The starting design is a nanobody modelled against the chemotaxis protein CheW from an Acidobacteriota bacterium. Structures are computed rather than measured, and so is every verdict on whether a change strengthens, weakens or preserves binding.

Target sequence: MLQYCTFWVGELFIGIEVSRVQEVLSHSSITPVPLAPVHVKGLINLRGHIVTAIDMGLRLDVGPAGSADGDMMHVILNDDQGLLSLVVDRAGDVVEVDKEAHEDPPDTLQGEARRLIRGAFKLEGRLLLDLDVDYAVAISG

Starting nanobody: EVQLVESGGGVVQPGGSLRLSCVASRITFSNSDFAWYRQTPGNQRDWLATIDVGSETAYADSVKGRFTVSRDNAKNTVYLQMNSLRPEDTALYYCRDVNENYWGQGTLVTVSS

Predicted starting complex, target first:
Amino acid sequence: MLQYCTFWVGELFIGIEVSRVQEVLSHSSITPVPLAPVHVKGLINLRGHIVTAIDMGLRLDVGPAGSADGDMMHVILNDDQGLLSLVVDRAGDVVEVDKEAHEDPPDTLQGEARRLIRGAFKLEGRLLLDLDVDYAVAISG
Amino acid sequence: EVQLVESGGGVVQPGGSLRLSCVASRITFSNSDFAWYRQTPGNQRDWLATIDVGSETAYADSVKGRFTVSRDNAKNTVYLQMNSLRPEDTALYYCRDVNENYWGQGTLVTVSS
């Protein structure tokens, strides 16, 4: 059994392995970075550390985060190459999934979401999309 | 006191074009990202296009190649140029200030013969 940290980006219900997550925060001040790609939202000062914030809505081509009611959330990754924040619409629960129940991505995914989602888990009444974190945070330009 | 006012909606034939405008007041326009959305009755608002402070853009697949977002910081205005319009583009179109999360009242676009 694996543990997944879950969150929402638009209508997509997405998860990443808990081992990749440092913490989840409700909000932070973001400083824009000129000339960065559109999905780079900016920089956050997290307790003296500079953290790059990635707008996951734009990264997945589903529109900028924060369009729904409620506060945006930051999923802070523990990464050897510096701290990153996935900016998402809403945090979900930590769930347990069976590694053996991993399926191919749904056929309804298109574009960048198709490229960034490496599979799915069927849960009660919904599908949990398995994000390729390393690919999602790669800044190419 | 912040207002976003969309305009330019109307009735157009399939294959036609419209240019929507979103005029912002009482905000620092040049420091905000803007996005366009549309909504049909009974449905959630669909994201269409985003333009950031540096004029970098992103588009939903459904409109890519047909719609173009642009901005004029001197006029505090965001534009949505809509070409090759189809009946399924009929909707209420909204402008959003992404950073401050303000929405306009919408402008209606009807595509019918």

Residues are numbered sequentially along each chain, not by an antibody convention. The nanobody sits mainly against two target loops. Along one, its framework residue W47 lies over target D61 to P64, while Y37 and W103 rest against target S67. From CDR3, V98 meets target P64, and R96 hydrogen-bonds to the backbone of target P64, A65 and G66 and lies against S67. From CDR2, D52 touches V38 in the other target loop, and T50 meets L58 in a target helix. The nanobody's own D61 is close to the like-charged target D61. Each variant is compared with the parent sequence, the best design up to that point, and all substitutions are in the nanobody.

Predicted binding strength for the R96K variant seems far lower than for the parent sequence. Arginine's flat guanidinium group can donate hydrogen bonds to several backbone carbonyls at once, which suits the target's P64 to G66 stretch. Lysine keeps the charge but ends in a compact amine, and the variant cannot be placed reliably on the target. The inference is that shape and reach matter here beyond positive charge.

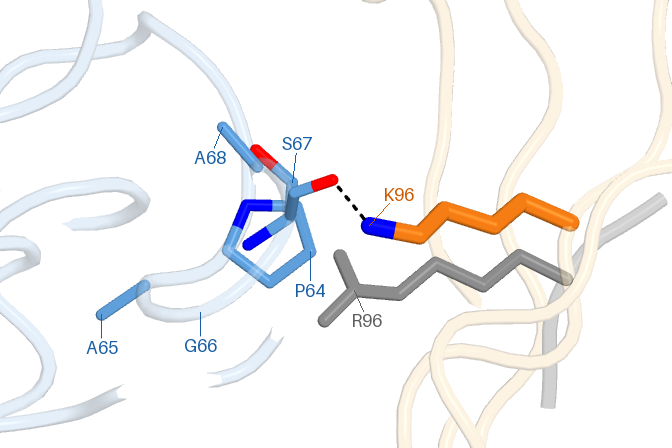
R96K beside target P64 to A68, with the old side chain gray, the new one orange and the target's residues blue. The close-ups each come from a single predicted structure, whose polar contacts are dashed; only those that persist from model to model count as bonds in the text.

The D52N variant is a keeper, predicted to bind the target better. The CDR2 residue stays against target V38 and gains a hydrogen bond to the backbone of target A36. Asparagine is nearly the same size as aspartate but offers a donor where the carboxylate has only acceptors, which plausibly explains the gain. This variant becomes the parent sequence.

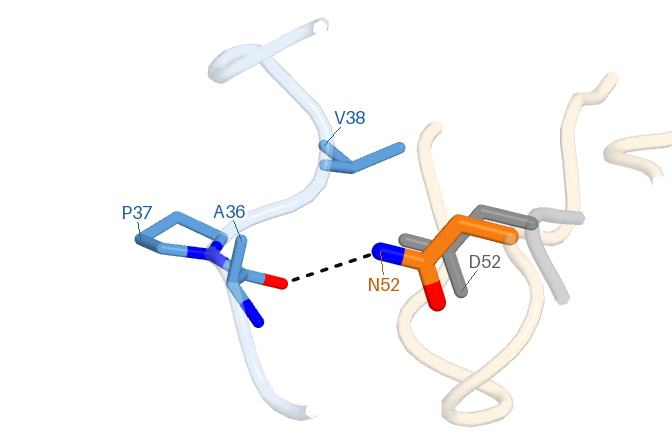
D52N with target A36, P37 and V38.

The T50S/N52S/R96S substitutions are predicted to reduce affinity sharply, and no dependable arrangement of the complex emerges. All shorten side chains that were in use: T50 against target L58, N52 at A36 and V38, and R96 along A65 to S67. Serine probably lacks the reach to replace them, although the individual costs cannot be separated.

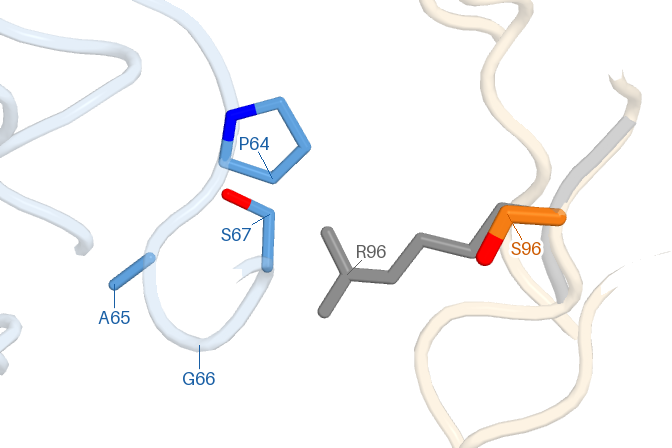
R96S, laid onto the earlier pose, with target P64 to S67.

For the A35V/R96F/N99Q variant, computed binding strength is far below that of the parent sequence. The nanobody adopts a different pose. F96, whose ring cannot make arginine's hydrogen bonds, lies against target L43. V35 in CDR1 grazes target V33 instead of P64, and position 99 in CDR3, previously without a steady partner, brushes target P37 and I139. These contacts apparently do not compensate for the original arrangement.

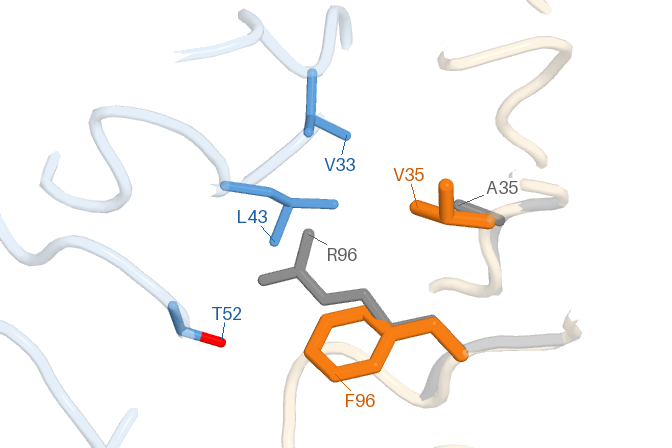
R96F and A35V with target V33, L43 and T52, the old binder laid onto the new pose.

The N52R variant brings neither gain nor loss in predicted binding. Arginine trades the hydrogen bond to target A36 for one to the V38 backbone and forms a salt bridge with target D55, but comes close to the positive target K41. Elsewhere, nanobody D33 pairs with that lysine, and E56 and N101 bond to the backbone of target L35 and S67, respectively. Against this, Y37 and W103 leave target S67, and R96 loses its bond to A65. The changes seem to cancel, and N52 stays.

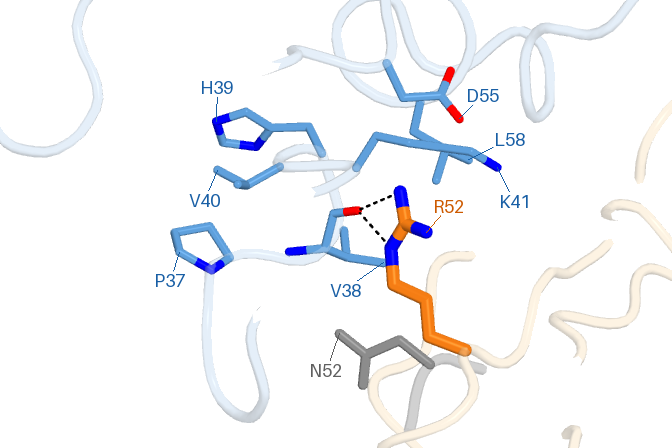
N52R with target P37 to K41, D55 and L58.

The V53I substitution is expected to be neutral with respect to affinity. Valine at this CDR2 position has no steady partner, and the slightly longer isoleucine only skims target P32, V33 and P34. A nonpolar group suits that surface, but so light a touch probably buries little of it. The parent sequence is unchanged.

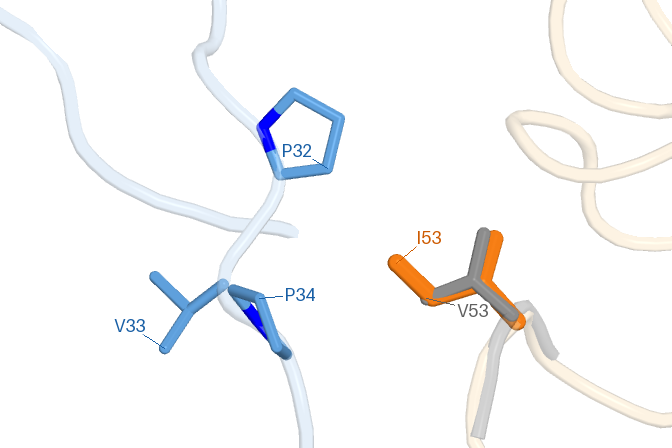
V53I with target P32, V33 and P34.

Binding of the T50D/R96H/N99V variant is predicted to be much weaker than that of the parent sequence, and its position on the target is unresolved. Aspartate puts a charge where threonine met the nonpolar target L58, and histidine is too short to copy arginine's reach to A65 and G66. Either could be costly, while the effect of replacing the largely unengaged N99 is unknown.

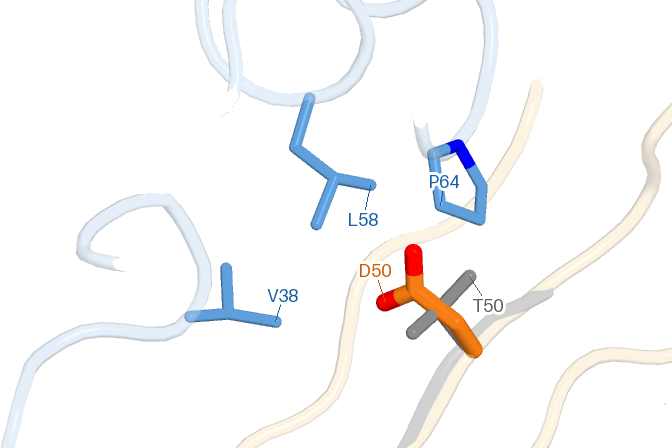
T50D, laid onto the earlier pose, with target V38, L58 and P64.

The T57W variant is dropped, as it is predicted to bind worse. Threonine at this CDR2 position has only glancing contact with target V38, and the much larger tryptophan achieves no more. Meanwhile R96 loses its hydrogen bond to target G66. The local contacts do not explain that distant change.

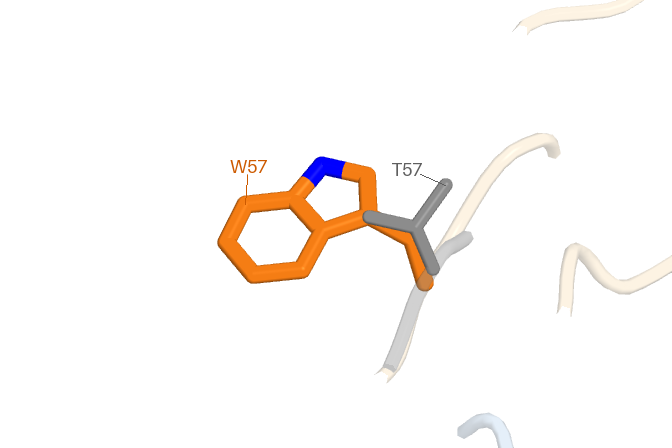
T57W, with no target residue near enough to be drawn.

The T28D/V53I/E56Q substitutions are predicted to enhance affinity. I53 now rests against target P34. In CDR2, E56 only brushed target A36 and V38, whereas Q56 settles against V38, perhaps because a neutral amide is easier to bury beside a nonpolar side chain. Position 28 in CDR1 has no steady contact before or after. V53I alone was neutral and the others are not tested singly, so the credit belongs to the combination, which becomes the parent sequence.

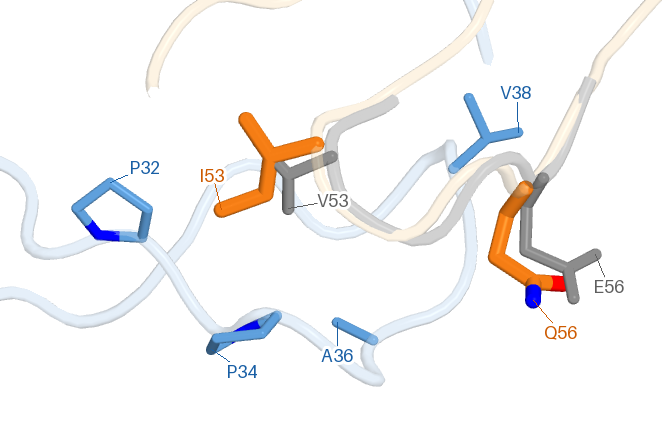
E56Q and V53I with target P32, P34, A36 and V38.

Modelled binding strength for the N52T variant is lower than for the parent sequence. Threonine still contacts target V38, but the hydrogen bond to A36 is gone, presumably because the hydroxyl does not reach as far as the amide. R96 also loses its bond to target A65 and W103 leaves S67, while N101 gains contact with target G70. The result supports the value of a backbone hydrogen bond from position 52.

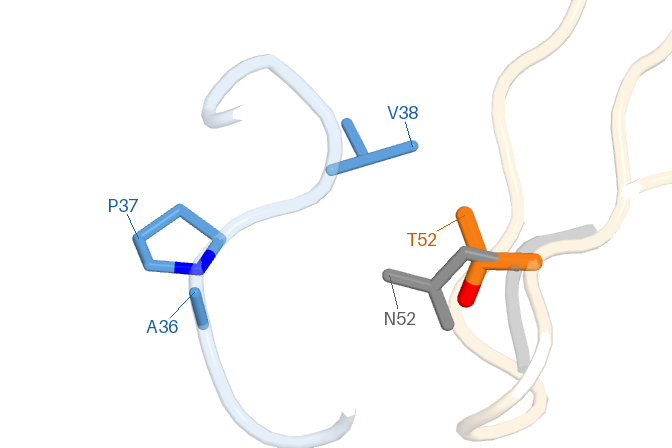
N52T with target A36, P37 and V38.

The N52M/T57L/V98D variant is set aside, with far poorer predicted binding and no trustworthy placement. Methionine cannot donate the hydrogen bond to target A36, and aspartate brings a charge to the spot where V98 lay on the ring of target P64. Leucine adds bulk at a position that only grazed target V38. The first two are the more obvious liabilities, but neither is isolated.

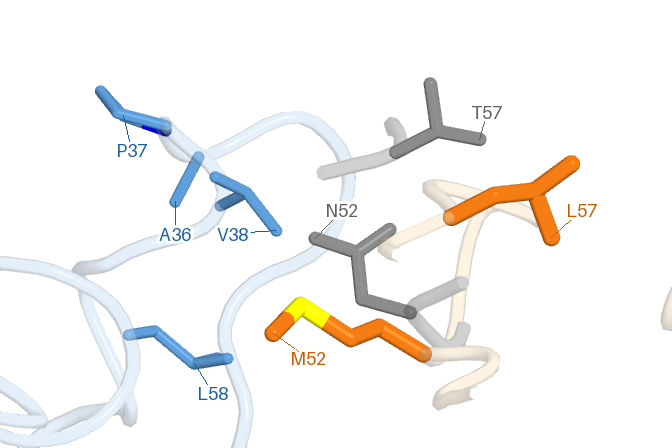
N52M and T57L with target A36, P37, V38 and L58.

The I53V/R96V/N101T substitutions are expected to cause a large drop in affinity, and the binding mode becomes uncertain. They shorten the side chain touching target P34, remove the arginine that bonds to A65 and G66, and alter a CDR3 residue that skims target G66 to D69. Given the R96K result, losing arginine may be enough, though this variant cannot establish that.

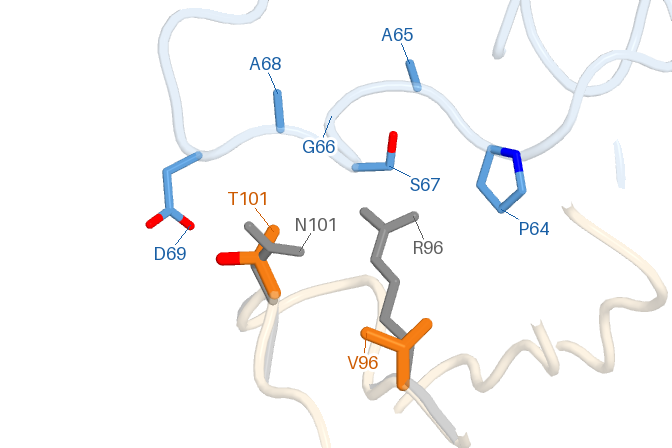
N101T and R96V, laid onto the earlier pose, with target P64 to D69.

Predicted binding strength for the T50F variant falls far short of the parent sequence. Phenylalanine keeps threonine's contacts with target L58 and P64 and extends to V38, seemingly a good nonpolar match. However, N52 loses both V38 and its hydrogen bond to A36, and R96 loses its bond to A65. Q56 picks up the A36 backbone, apparently without making up the difference. The ring probably crowds a space that neighboring residues need.

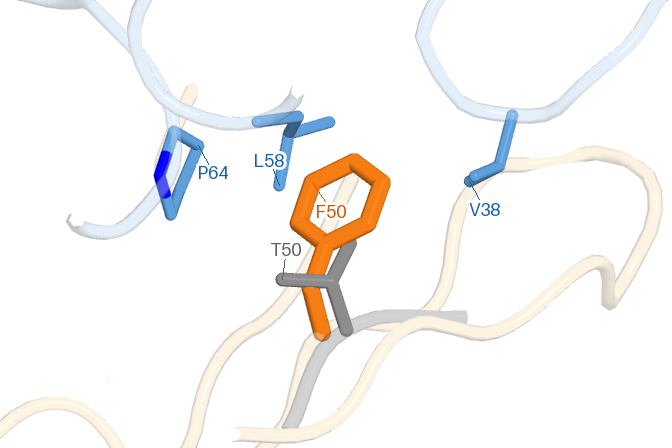
T50F with target V38, L58 and P64.

The N52Y/T57I/R96I variant is discarded, being predicted to bind far worse. No convincing complex is found. The substitutions remove both the amide that bonds to target A36 and the guanidinium that bonds to A65 and G66, and add a larger side chain at the edge near V38. Disturbing the polar attachments to both target loops at once is a likely cause.

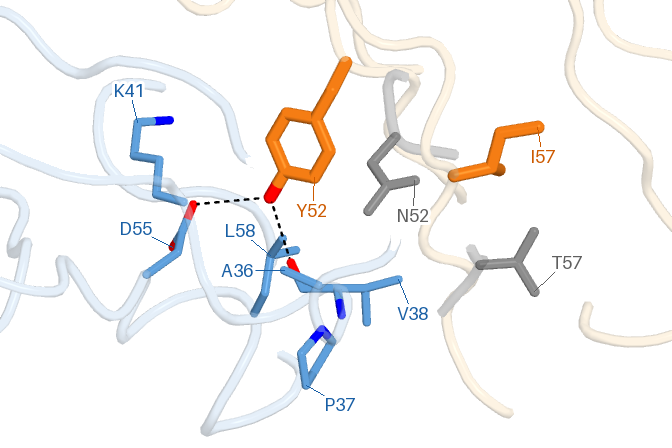
N52Y and T57I with target A36 to V38, K41, D55 and L58.

The G54Q/A58V/N101L substitutions are predicted to lower affinity greatly, again without a settled pose. Both N52 and R96 are present, so they are not sufficient by themselves. In CDR2, G54 lay just within reach of target P34 and A58 sat against V38, and larger residues may not fit there. Leucine also replaces a polar residue beside target G66 to D69. Which change matters most is unresolved.

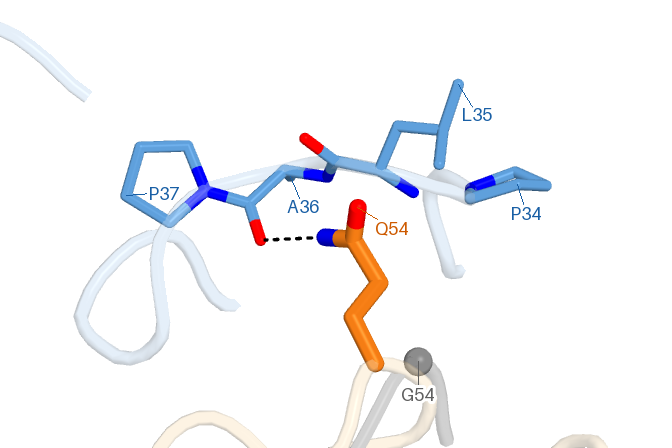
G54Q with target P34 to P37.

Computed binding strength for the N101I variant is below that of the parent sequence. Isoleucine turns a light touch along the target loop into firmer contact with D69 and G70, and R96 gains a bond to the S67 backbone. Yet R96 loses target A65, W103 loses S67 and I53 loses P34. The loop offers little nonpolar surface here, so the new contact may not repay the rearrangement.

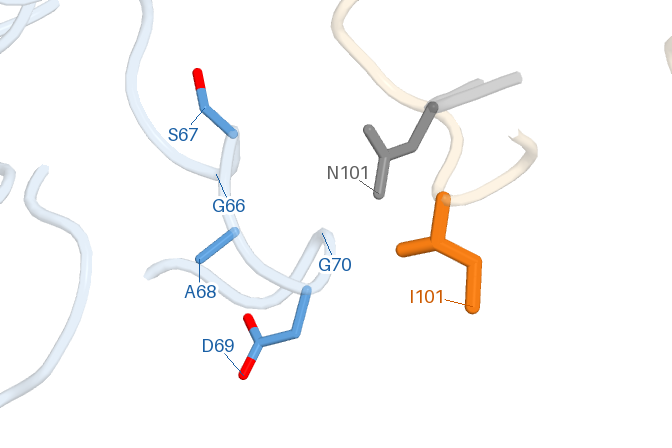
N101I with target G66 to G70.

The I53M/G54L/Q56V variant is not kept, since it is predicted to bind worse. M53 moves to target P32, L54 covers P32 and P34, and V56 stays on V38. Nanobody D33 gains a salt bridge with target K41, while A35 and Q44 meet target P64 and E11, respectively. However, N52 loses A36 and V38, and R96 loses its bond to A65. The extra bulk in CDR2 seems to buy peripheral contacts at the expense of central ones.

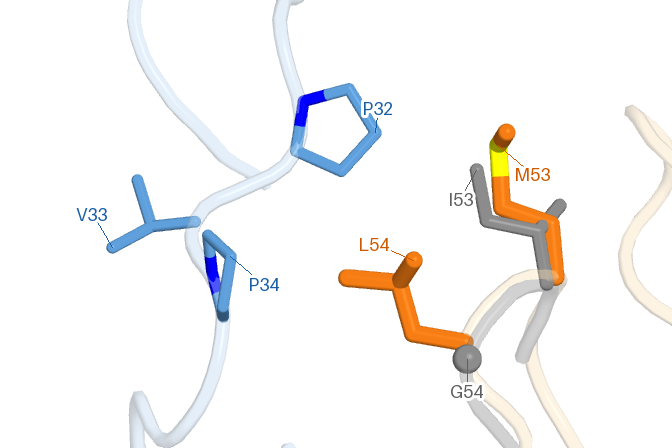
I53M and G54L with target P32 to P34, the old binder laid onto the new pose.

The best design overall carries T28D/D52N/V53I/E56Q. It is predicted to bind far better than the starting design, with moderate confidence in the modelled interface.

Final nanobody: EVQLVESGGGVVQPGGSLRLSCVASRIDFSNSDFAWYRQTPGNQRDWLATINIGSQTAYADSVKGRFTVSRDNAKNTVYLQMNSLRPEDTALYYCRDVNENYWGQGTLVTVSS

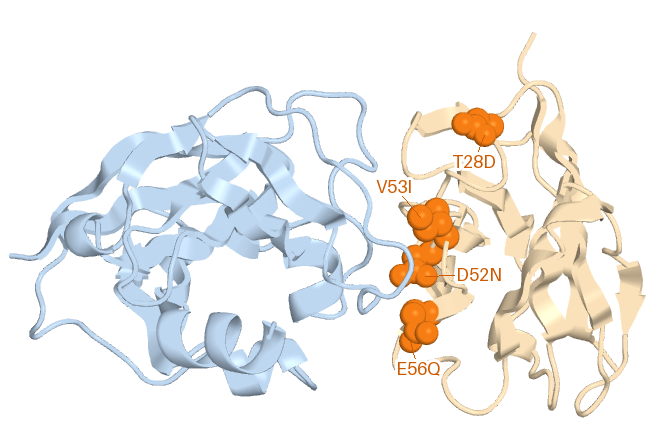
The whole final complex, with the target pale blue, the nanobody pale orange and the side chains that differ from the start as orange spheres.

The predictions favor a binder that hydrogen-bonds to the backbone of both target loops. Position 96 calls for arginine, reaching target A65 and G66, and even lysine does not stand in for it. Position 52 wants a donor long enough to reach the other loop: asparagine at target A36 serves, and arginine at V38 does about as well. Around these, the favored side chains are modest and uncharged, with T50 against target L58 and P64, V98 on P64, A58 on V38 and, as part of a combination, I53 on P34 and Q56 on V38. The framework aromatics W47, Y37 and W103 line the target's D61 to S67 stretch, although neither they nor the binder's D61 are varied.

The predictions disfavor aromatic bulk at positions 50 and 57, isoleucine at 101 and, less certainly, enlarging G54 or placing acids beside target L58 and P64. On this target, added contact tends to bring no predicted benefit when it displaces the existing backbone hydrogen bonds.